The target is a tail fiber assembly protein from Salmonella enterica, with the sequence: MACSTGGVDRVPDTDENRRADISGGWQFKDGKVAQRVYSPEELRKRAEAEKVRRLAEAEAAIAPLARAVKLKIATDEEIKQLETWELYSVMVNRVDTSSPTWPEIPL

The starting design is an 82-residue minibinder, with the sequence: MSKKELFKKYMPIYEKLAKEEMIKQGLDPDKYDFDIINELNKNGEPDGFLLEIKRESKSGKPYYEIIEFDKNGNYLFSYDRQ

The predicted pose of the binder on its target:
């Protein structure tokens, strides 16, 4: 009777394991798939870039809304949108890029 | 779709974009070693890629130039690492 030595199983099929096996950075090399581990410095640099992009997006959304308010022609919806984007911008600016937690993007 | 199927589908696209960026920077893709890192989101969908180029400083020390692209192939930013 042949003994099976190929019984080392995959990581258990749980929601956490499926997510850990799916998301993130991956390399495909020599027919193999391997996860790329990002250093803390790389993660910080990526977070800093994300912060810049989010702040620029917020500024682009804020500028026309703020102008409408300043000119006293803003609708109630535009006033609410401006407040939402301004809060978002403040929250993004305060994110610690060494341990980032991002606010939800408005809209 | 499996990771292997996704990579098979998208790697030719990413390789083309990576080589175009290298040429734009004046780097011959046939002379510089590079790797492509596929980013996947929480749903296992393509979420961009990184181009990792093996470089040498003026003093001859090796380093890597990392260029991140979004899911549509647009340049996002770059940084260096050892």
């Amino acid at each position: 009777m042949a003994c099976s030595t190929g019984g080392v199983d995959r990581v258990p099929d749980t929601d956490e394991n499926r997510r850990a096996d799916i998301s993130g950075g991956w390399q495909f090399k020599d027919g193999k798939v391997a996860q790329r581990v990002y250093s803390p410095e790389e993660l910080r640099k990526r977070a800093e870039a994300e912060k810049v992009r989010r702040l620029a997006e917020a500024e682009a959304a804020i500028a026309p809304l703020a102008r409408a308010v300043k000119l006293k022609i803003a609708t109630d919806e535009e006033i609410k949108q401006l407040e939402t984007w301004e809060l978002y911008s403040v929250m993004v600016n305060r994110v610690d890029t060494s341990s980032p937690t991002w606010p939800e993007i408005p809209l | 779709m499996s990771k292997k199927e996704l990579f098979k589908k998208y790697m030719p696209i990413y390789e083309k974009l990576a080589k175009e960026e290298m040429i734009k920077q004046g780097l011959d893709p046939d002379k510089y070693d590079f790797d492509i890192i596929n980013e996947l989101n929480k749903n296992g969908e393509p979420d961009g890629f990184l181009l990792e180029i093996k470089r040498e400083s003026k003093s001859g020390k090796p380093y890597y130039e990392i260029i991140e692209f979004d899911k549509n192939g647009n340049y996002l930013f770059s940084y260096d690492r050892q």

The site has two parts. In the first, target G24 and W26 offer backbone hydrogen bonds to the binder's first strand, while the hydrophobic side chains of target W26, F28 and V33 meet its first helix. In the second, a target helix bearing E42, K45, R46, A49 and R53 lies against the binder's fourth strand, with target R36 and Y38 nearby.

All structures and effects on binding described here are computed, not measured in a laboratory. Each trial makes one or more swaps in the template, the best design so far.

Trial 1 evaluates N41->Y. This binder is predicted to bind far more weakly than the template. Binder N41 lies in a loop and only grazes target I22 and S23. The variant cannot be placed reliably on the target, so a lack of room for the ring is just one possible cause.

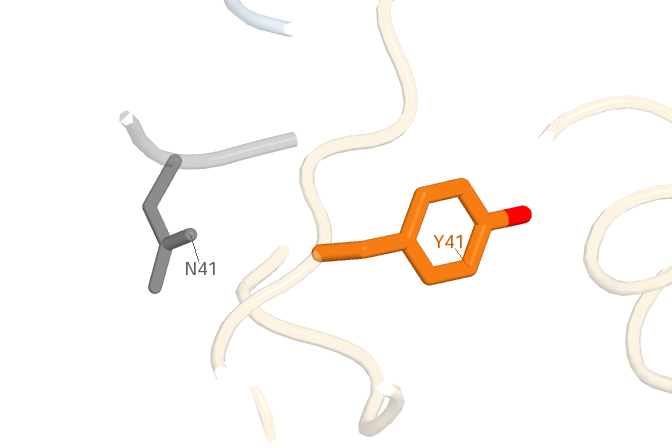
N41->Y laid onto the earlier pose, with the old side chain gray and the new one orange; target residues, blue in close-ups, are here too distant to draw. The close-ups each come from a single predicted structure, whose polar contacts are dashed; the text goes by what most predictions agree on, which may be fewer bonds.

In trial 2, the predicted outcome for D80->L, relative to the template, is a large loss. Binder D80, on the fourth strand, makes a backbone hydrogen bond to target K45. Leucine could in principle keep that bond, yet the variant finds no dependable binding position, and the contacts do not explain why.

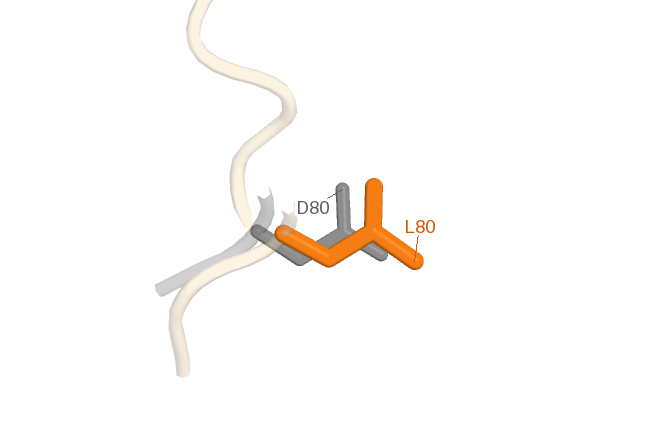
D80->L laid onto the earlier pose, with no target residue near enough to draw.

In trial 3, the modelled affinity of the K3->L, L50->M variant rises above the template's. In the first helix, binder K3 rests on target W26 and V33, whereas L3 keeps W26. On the second strand, L50 hardly reaches target Y38 and R46, whereas M50 settles against Y38. Binder Y79 also gains a hydrogen bond to target R46. Either swap may improve nonpolar packing, and both enter the template.

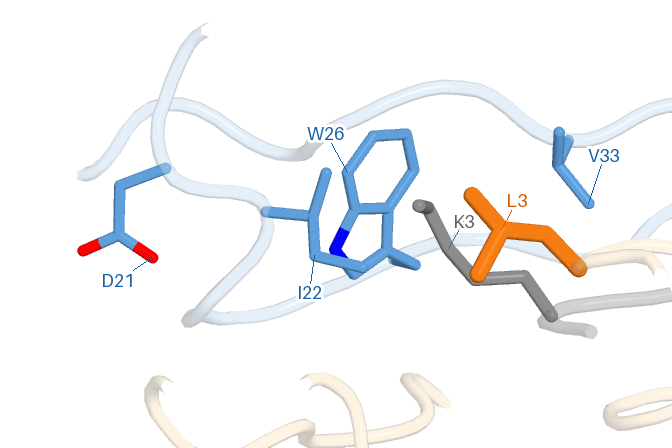
K3->L with target D21, I22, W26 and V33.

Trial 4 evaluates L40->F. This binder is expected to bind about as strongly as the template. Like leucine, the first-strand phenylalanine touches target W26 and pairs with the backbone of G24, and it also reaches target I22. The pose shifts, however, taking binder L76 off target R53 and breaking the hydrogen bonds from binder Y79 to target E42 and R46. Gains and losses appear to cancel, and L40 stays.

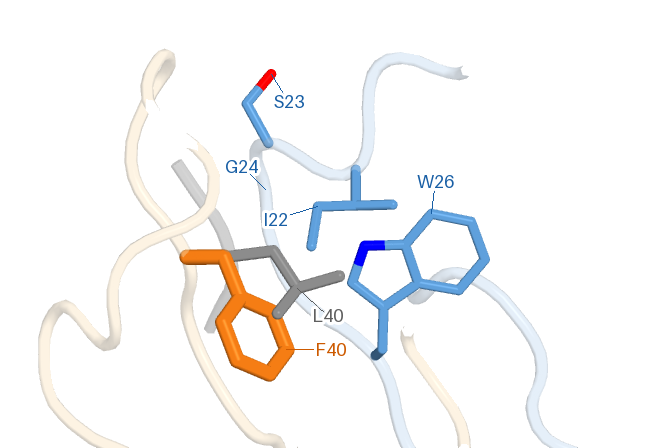
L40->F with target I22, S23, G24 and W26.

In trial 5, the computed outcome for F7->P, M50->R and L76->N is a large loss against the template. Binder F7 sits on target W26, F28 and V33, M50 on target Y38, and L76 on target R53. No reliable complex emerges after the swaps. Proline removes an aromatic ring and may distort the helix, while the other swaps put polar groups at packing sites, so the blame cannot be apportioned.

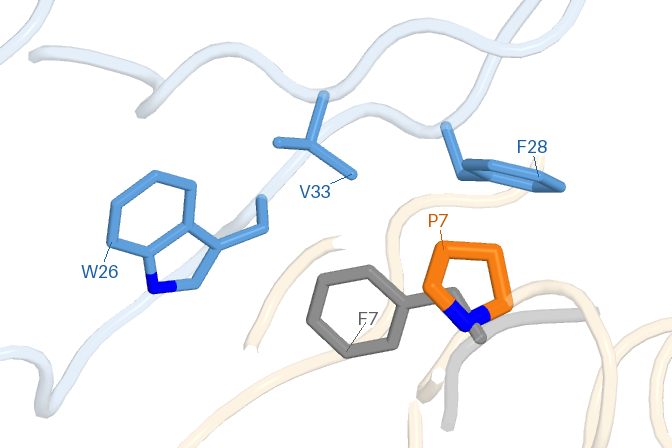
F7->P laid onto the earlier pose, with target W26, F28 and V33.

In trial 6, the predicted affinity of the I37->V, Y79->K variant sinks far below the template's. Binder I37 fits against target G25, W26, Q27 and R36. Binder Y79 lies along target E42, K45 and R46, hydrogen bonding to E42 and R46. The variant's placement is uncertain. Valine may underfill its space, or lysine may be repelled by the helix's basic residues.

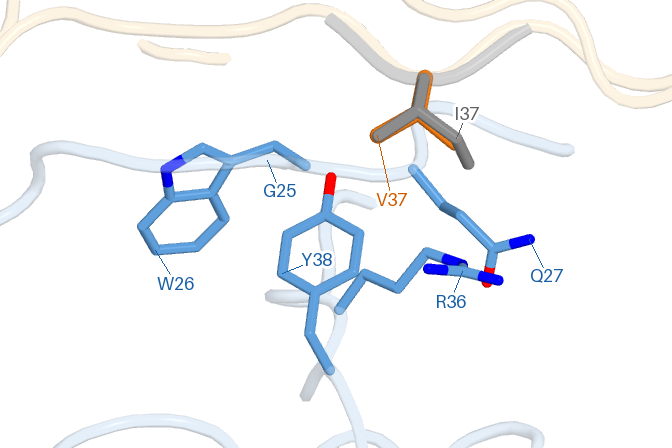
I37->V laid onto the earlier pose, with target G25, W26, Q27, R36 and Y38.

Trial 7 evaluates M50->A, L76->F and R81->T. This binder is predicted to bind more strongly than the template. A50 gives up the contact with target Y38, and F76 meets target R53 as leucine does. In the terminal loop, R81 forms a salt bridge with target E42 but lies near the like charge of target R36, whereas T81 merely brushes E42. Relief of that repulsion may help, although this trial isolates no swap. All three carry forward.

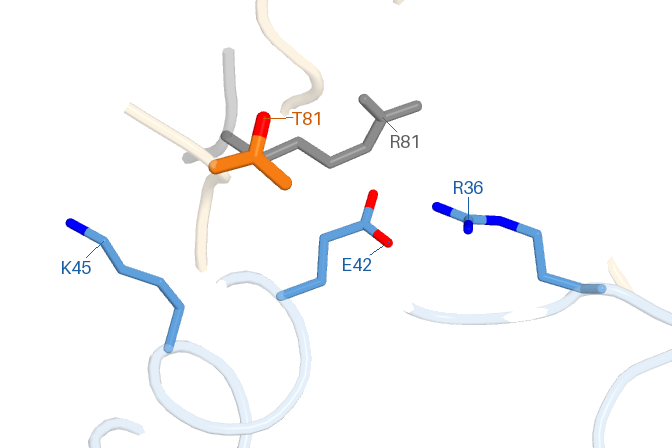
R81->T with target R36, E42 and K45.

In trial 8, the modelled outcome for F76->L, compared with the template, is a gain. Both side chains lie against target R53, and binder E68 loses its salt bridge with target R46, so the contacts offer no clear reason. The result suggests that the previous gain comes from the swaps at positions 50 and 81, singly or together. L76 returns to the template.

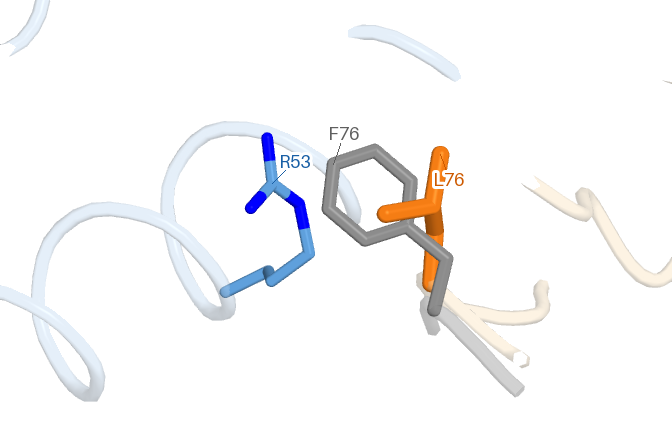
F76->L with target R53.

In trial 9, the expected affinity of the K4->F variant stays roughly level with the template's. Binder K4, in the first helix, already leans on target F28, and phenylalanine extends the contact to G31. Meanwhile binder L40 leaves target I22, and binder E52 loses its hydrogen bond to target Y38. These changes may offset each other, and K4 stays.

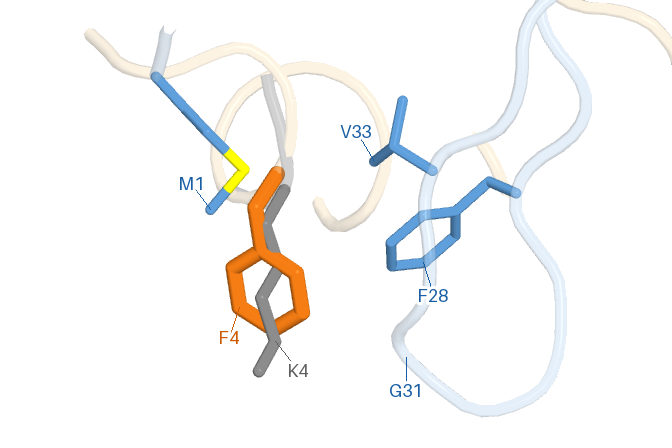
K4->F with target M1, F28, G31 and V33.

Trial 10 evaluates K4->F with A50->M. This binder is predicted to bind far more weakly than the template. F4 again touches target F28 and G31. Unlike alanine, M50 presses on target Y38 and R46, and binder E39 and E68 gain salt bridges to R46. Since K4->F alone is neutral, methionine is the likely cause despite the added contacts. It may crowd the interface, and its success in trial 3 is only against another bulky residue, alongside a second swap.

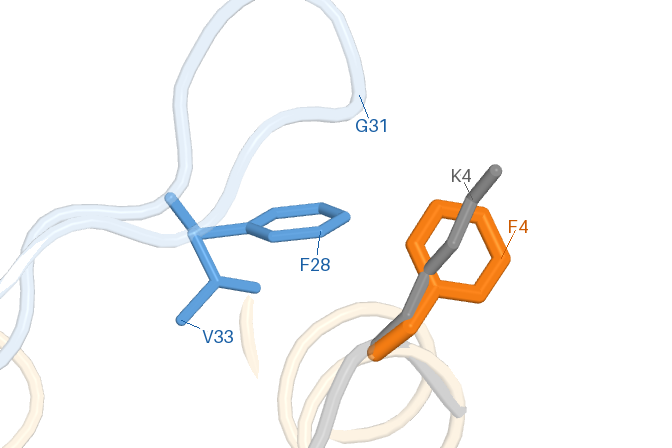
K4->F with target F28, G31 and V33.

In trial 11, the computed outcome for F34->P and Q82->N is a large loss relative to the template. Neither residue at binder position 34 holds a steady target contact, and N82 keeps the backbone hydrogen bond of Q82 to target K45. Proline may disturb the first strand, but it is not tested alone.

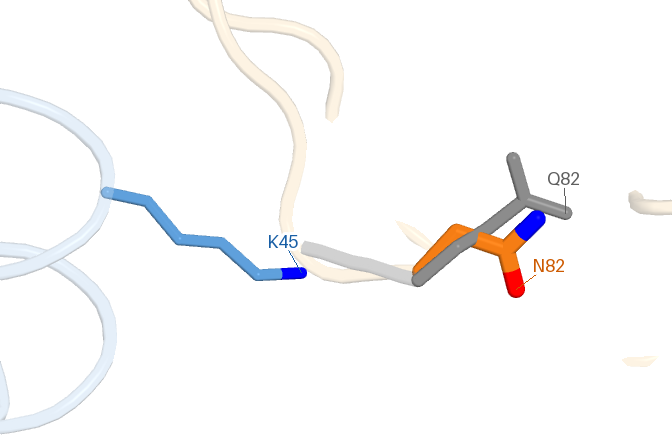
Q82->N with target K45, the old binder laid onto the new pose.

In trial 12, the predicted affinity of the K4->F, T81->R variant stays close to the template's. F4 adds its contact with target G31, and R81 restores both the salt bridge to target E42 and the unfavorable approach to R36. Binder Y79 regains target E42, while binder I37 loses target W26 and Q27. The exchange appears even, and neither swap is kept.

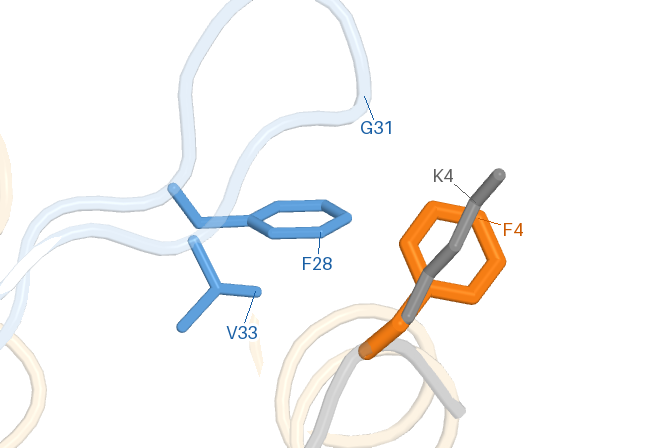
K4->F beside target F28, G31 and V33.

Trial 13 evaluates N38->I. This binder is expected to bind far more weakly than the template. Binder N38 holds the backbone of target W26 through both its own backbone and its side chain, and isoleucine keeps only the backbone pairing. Binder K4, K8 and M11 also leave target F28, suggesting that a branched, nonpolar residue here unsettles the first helix.

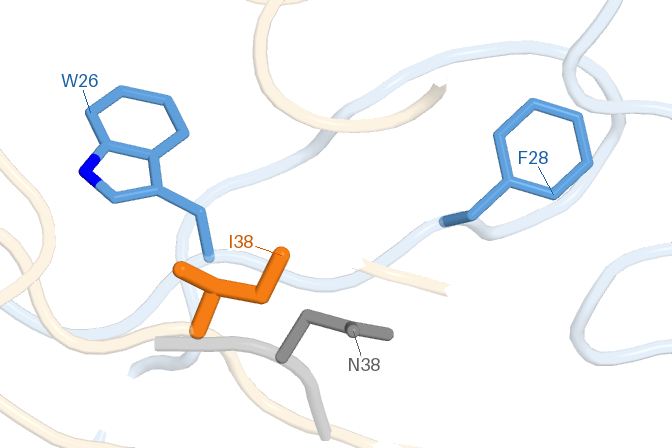
N38->I with target W26 and F28.

In trial 14, the modelled outcome for T81->R, against the template, is a large loss. Threonine rests on target E42, while arginine bridges to it but again nears target R36. The pose shifts, and binder K4, K8 and M11 lose target F28. Repulsion may contribute, but its cost depends on context: trial 12 tolerates the same arginine, perhaps because F4 keeps hold of F28.

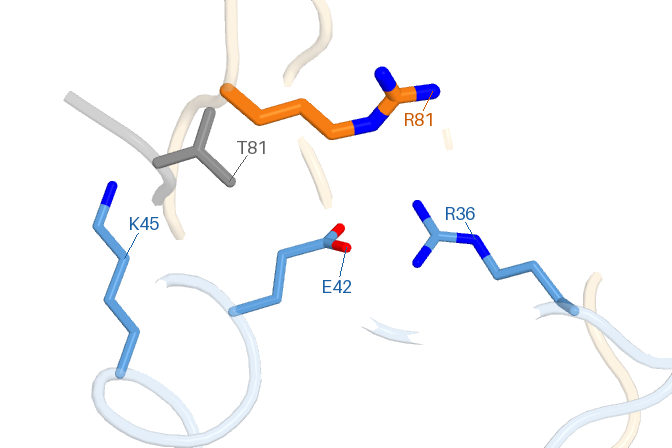
T81->R with target R36, E42 and K45.

In trial 15, the predicted affinity of the K4->F, I66->D, T81->R variant falls below the template's. F4 and R81 behave as in trial 12, which points to the third-strand swap. Binder I66 scarcely meets target R36, whereas D66 forms a salt bridge with it but approaches the like charge of target E42. With opposite charges so close on the target, attracting one seems to mean repelling the other.

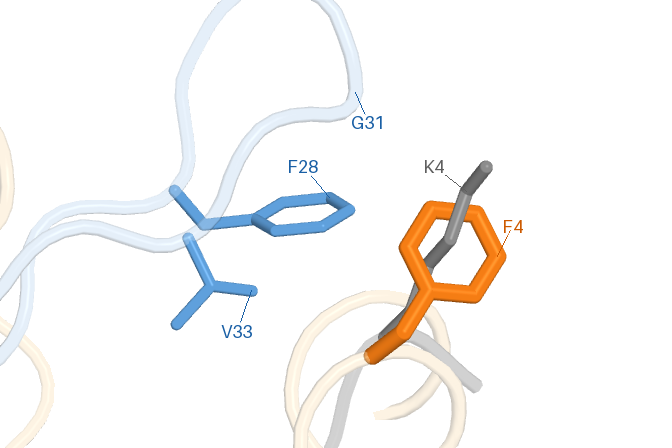
K4->F near target F28, G31 and V33.

Trial 16 evaluates K8->L with N38->Q. This binder is predicted to bind about as strongly as the template, which is retained. Binder L8 lacks the lysine's contact with target F28, M11 loses that contact too, and F7 gains target Q27. Binder Q38 keeps only the backbone pairing with target W26. The missing side-chain bond is therefore unlikely to explain trial 13 alone, and polarity or shape may matter more.

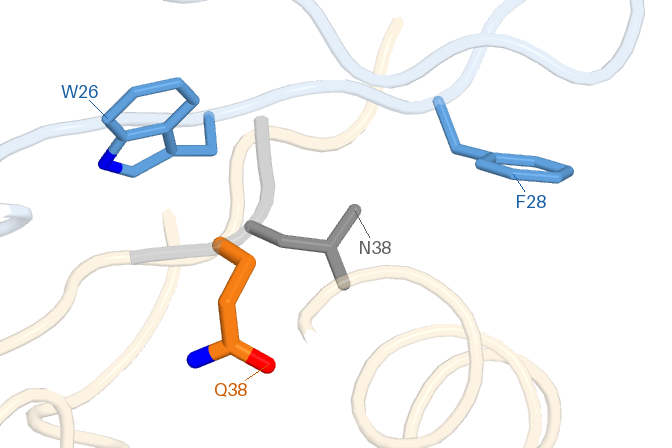
N38->Q with target W26 and F28.

The best design overall is that of trial 8, which carries K3->L, L50->A and R81->T and is predicted to bind far more strongly than the start. Its sequence is: MSLKELFKKYMPIYEKLAKEEMIKQGLDPDKYDFDIINELNKNGEPDGFALEIKRESKSGKPYYEIIEFDKNGNYLFSYDTQ

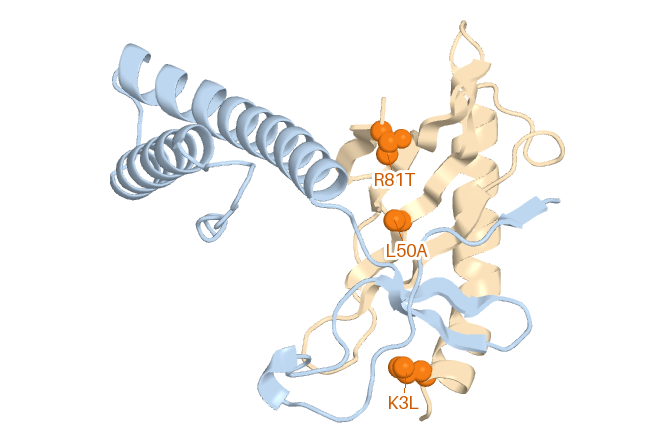
The final complex, with the target pale blue, the binder pale orange and the side chains that differ from the start as orange spheres.

Against this target, the predictions favor a binder strand that pairs with target G24 and W26 through positions 40 and 38, supported by hydrophobic packing from binder F7 and I37. Position 40 accepts leucine or phenylalanine, and position 38 appears to suit an amide side chain. Binder L3 meets target I22, while K4, K8 and M11 surround target F28. Binder L76, F77 and Y79 cover the target helix, with leucine preferred to phenylalanine at 76. The case for F7, I37, F77 and Y79 rests on contacts or combined swaps rather than isolated tests.

The predictions also favor a small residue at binder position 50, neutral threonine at 81, and retention of N41 and D80. They disfavor isoleucine at 38 and, more tentatively, proline in the first helix or strand and new charges near target R36 and E42, even where those charges add a salt bridge.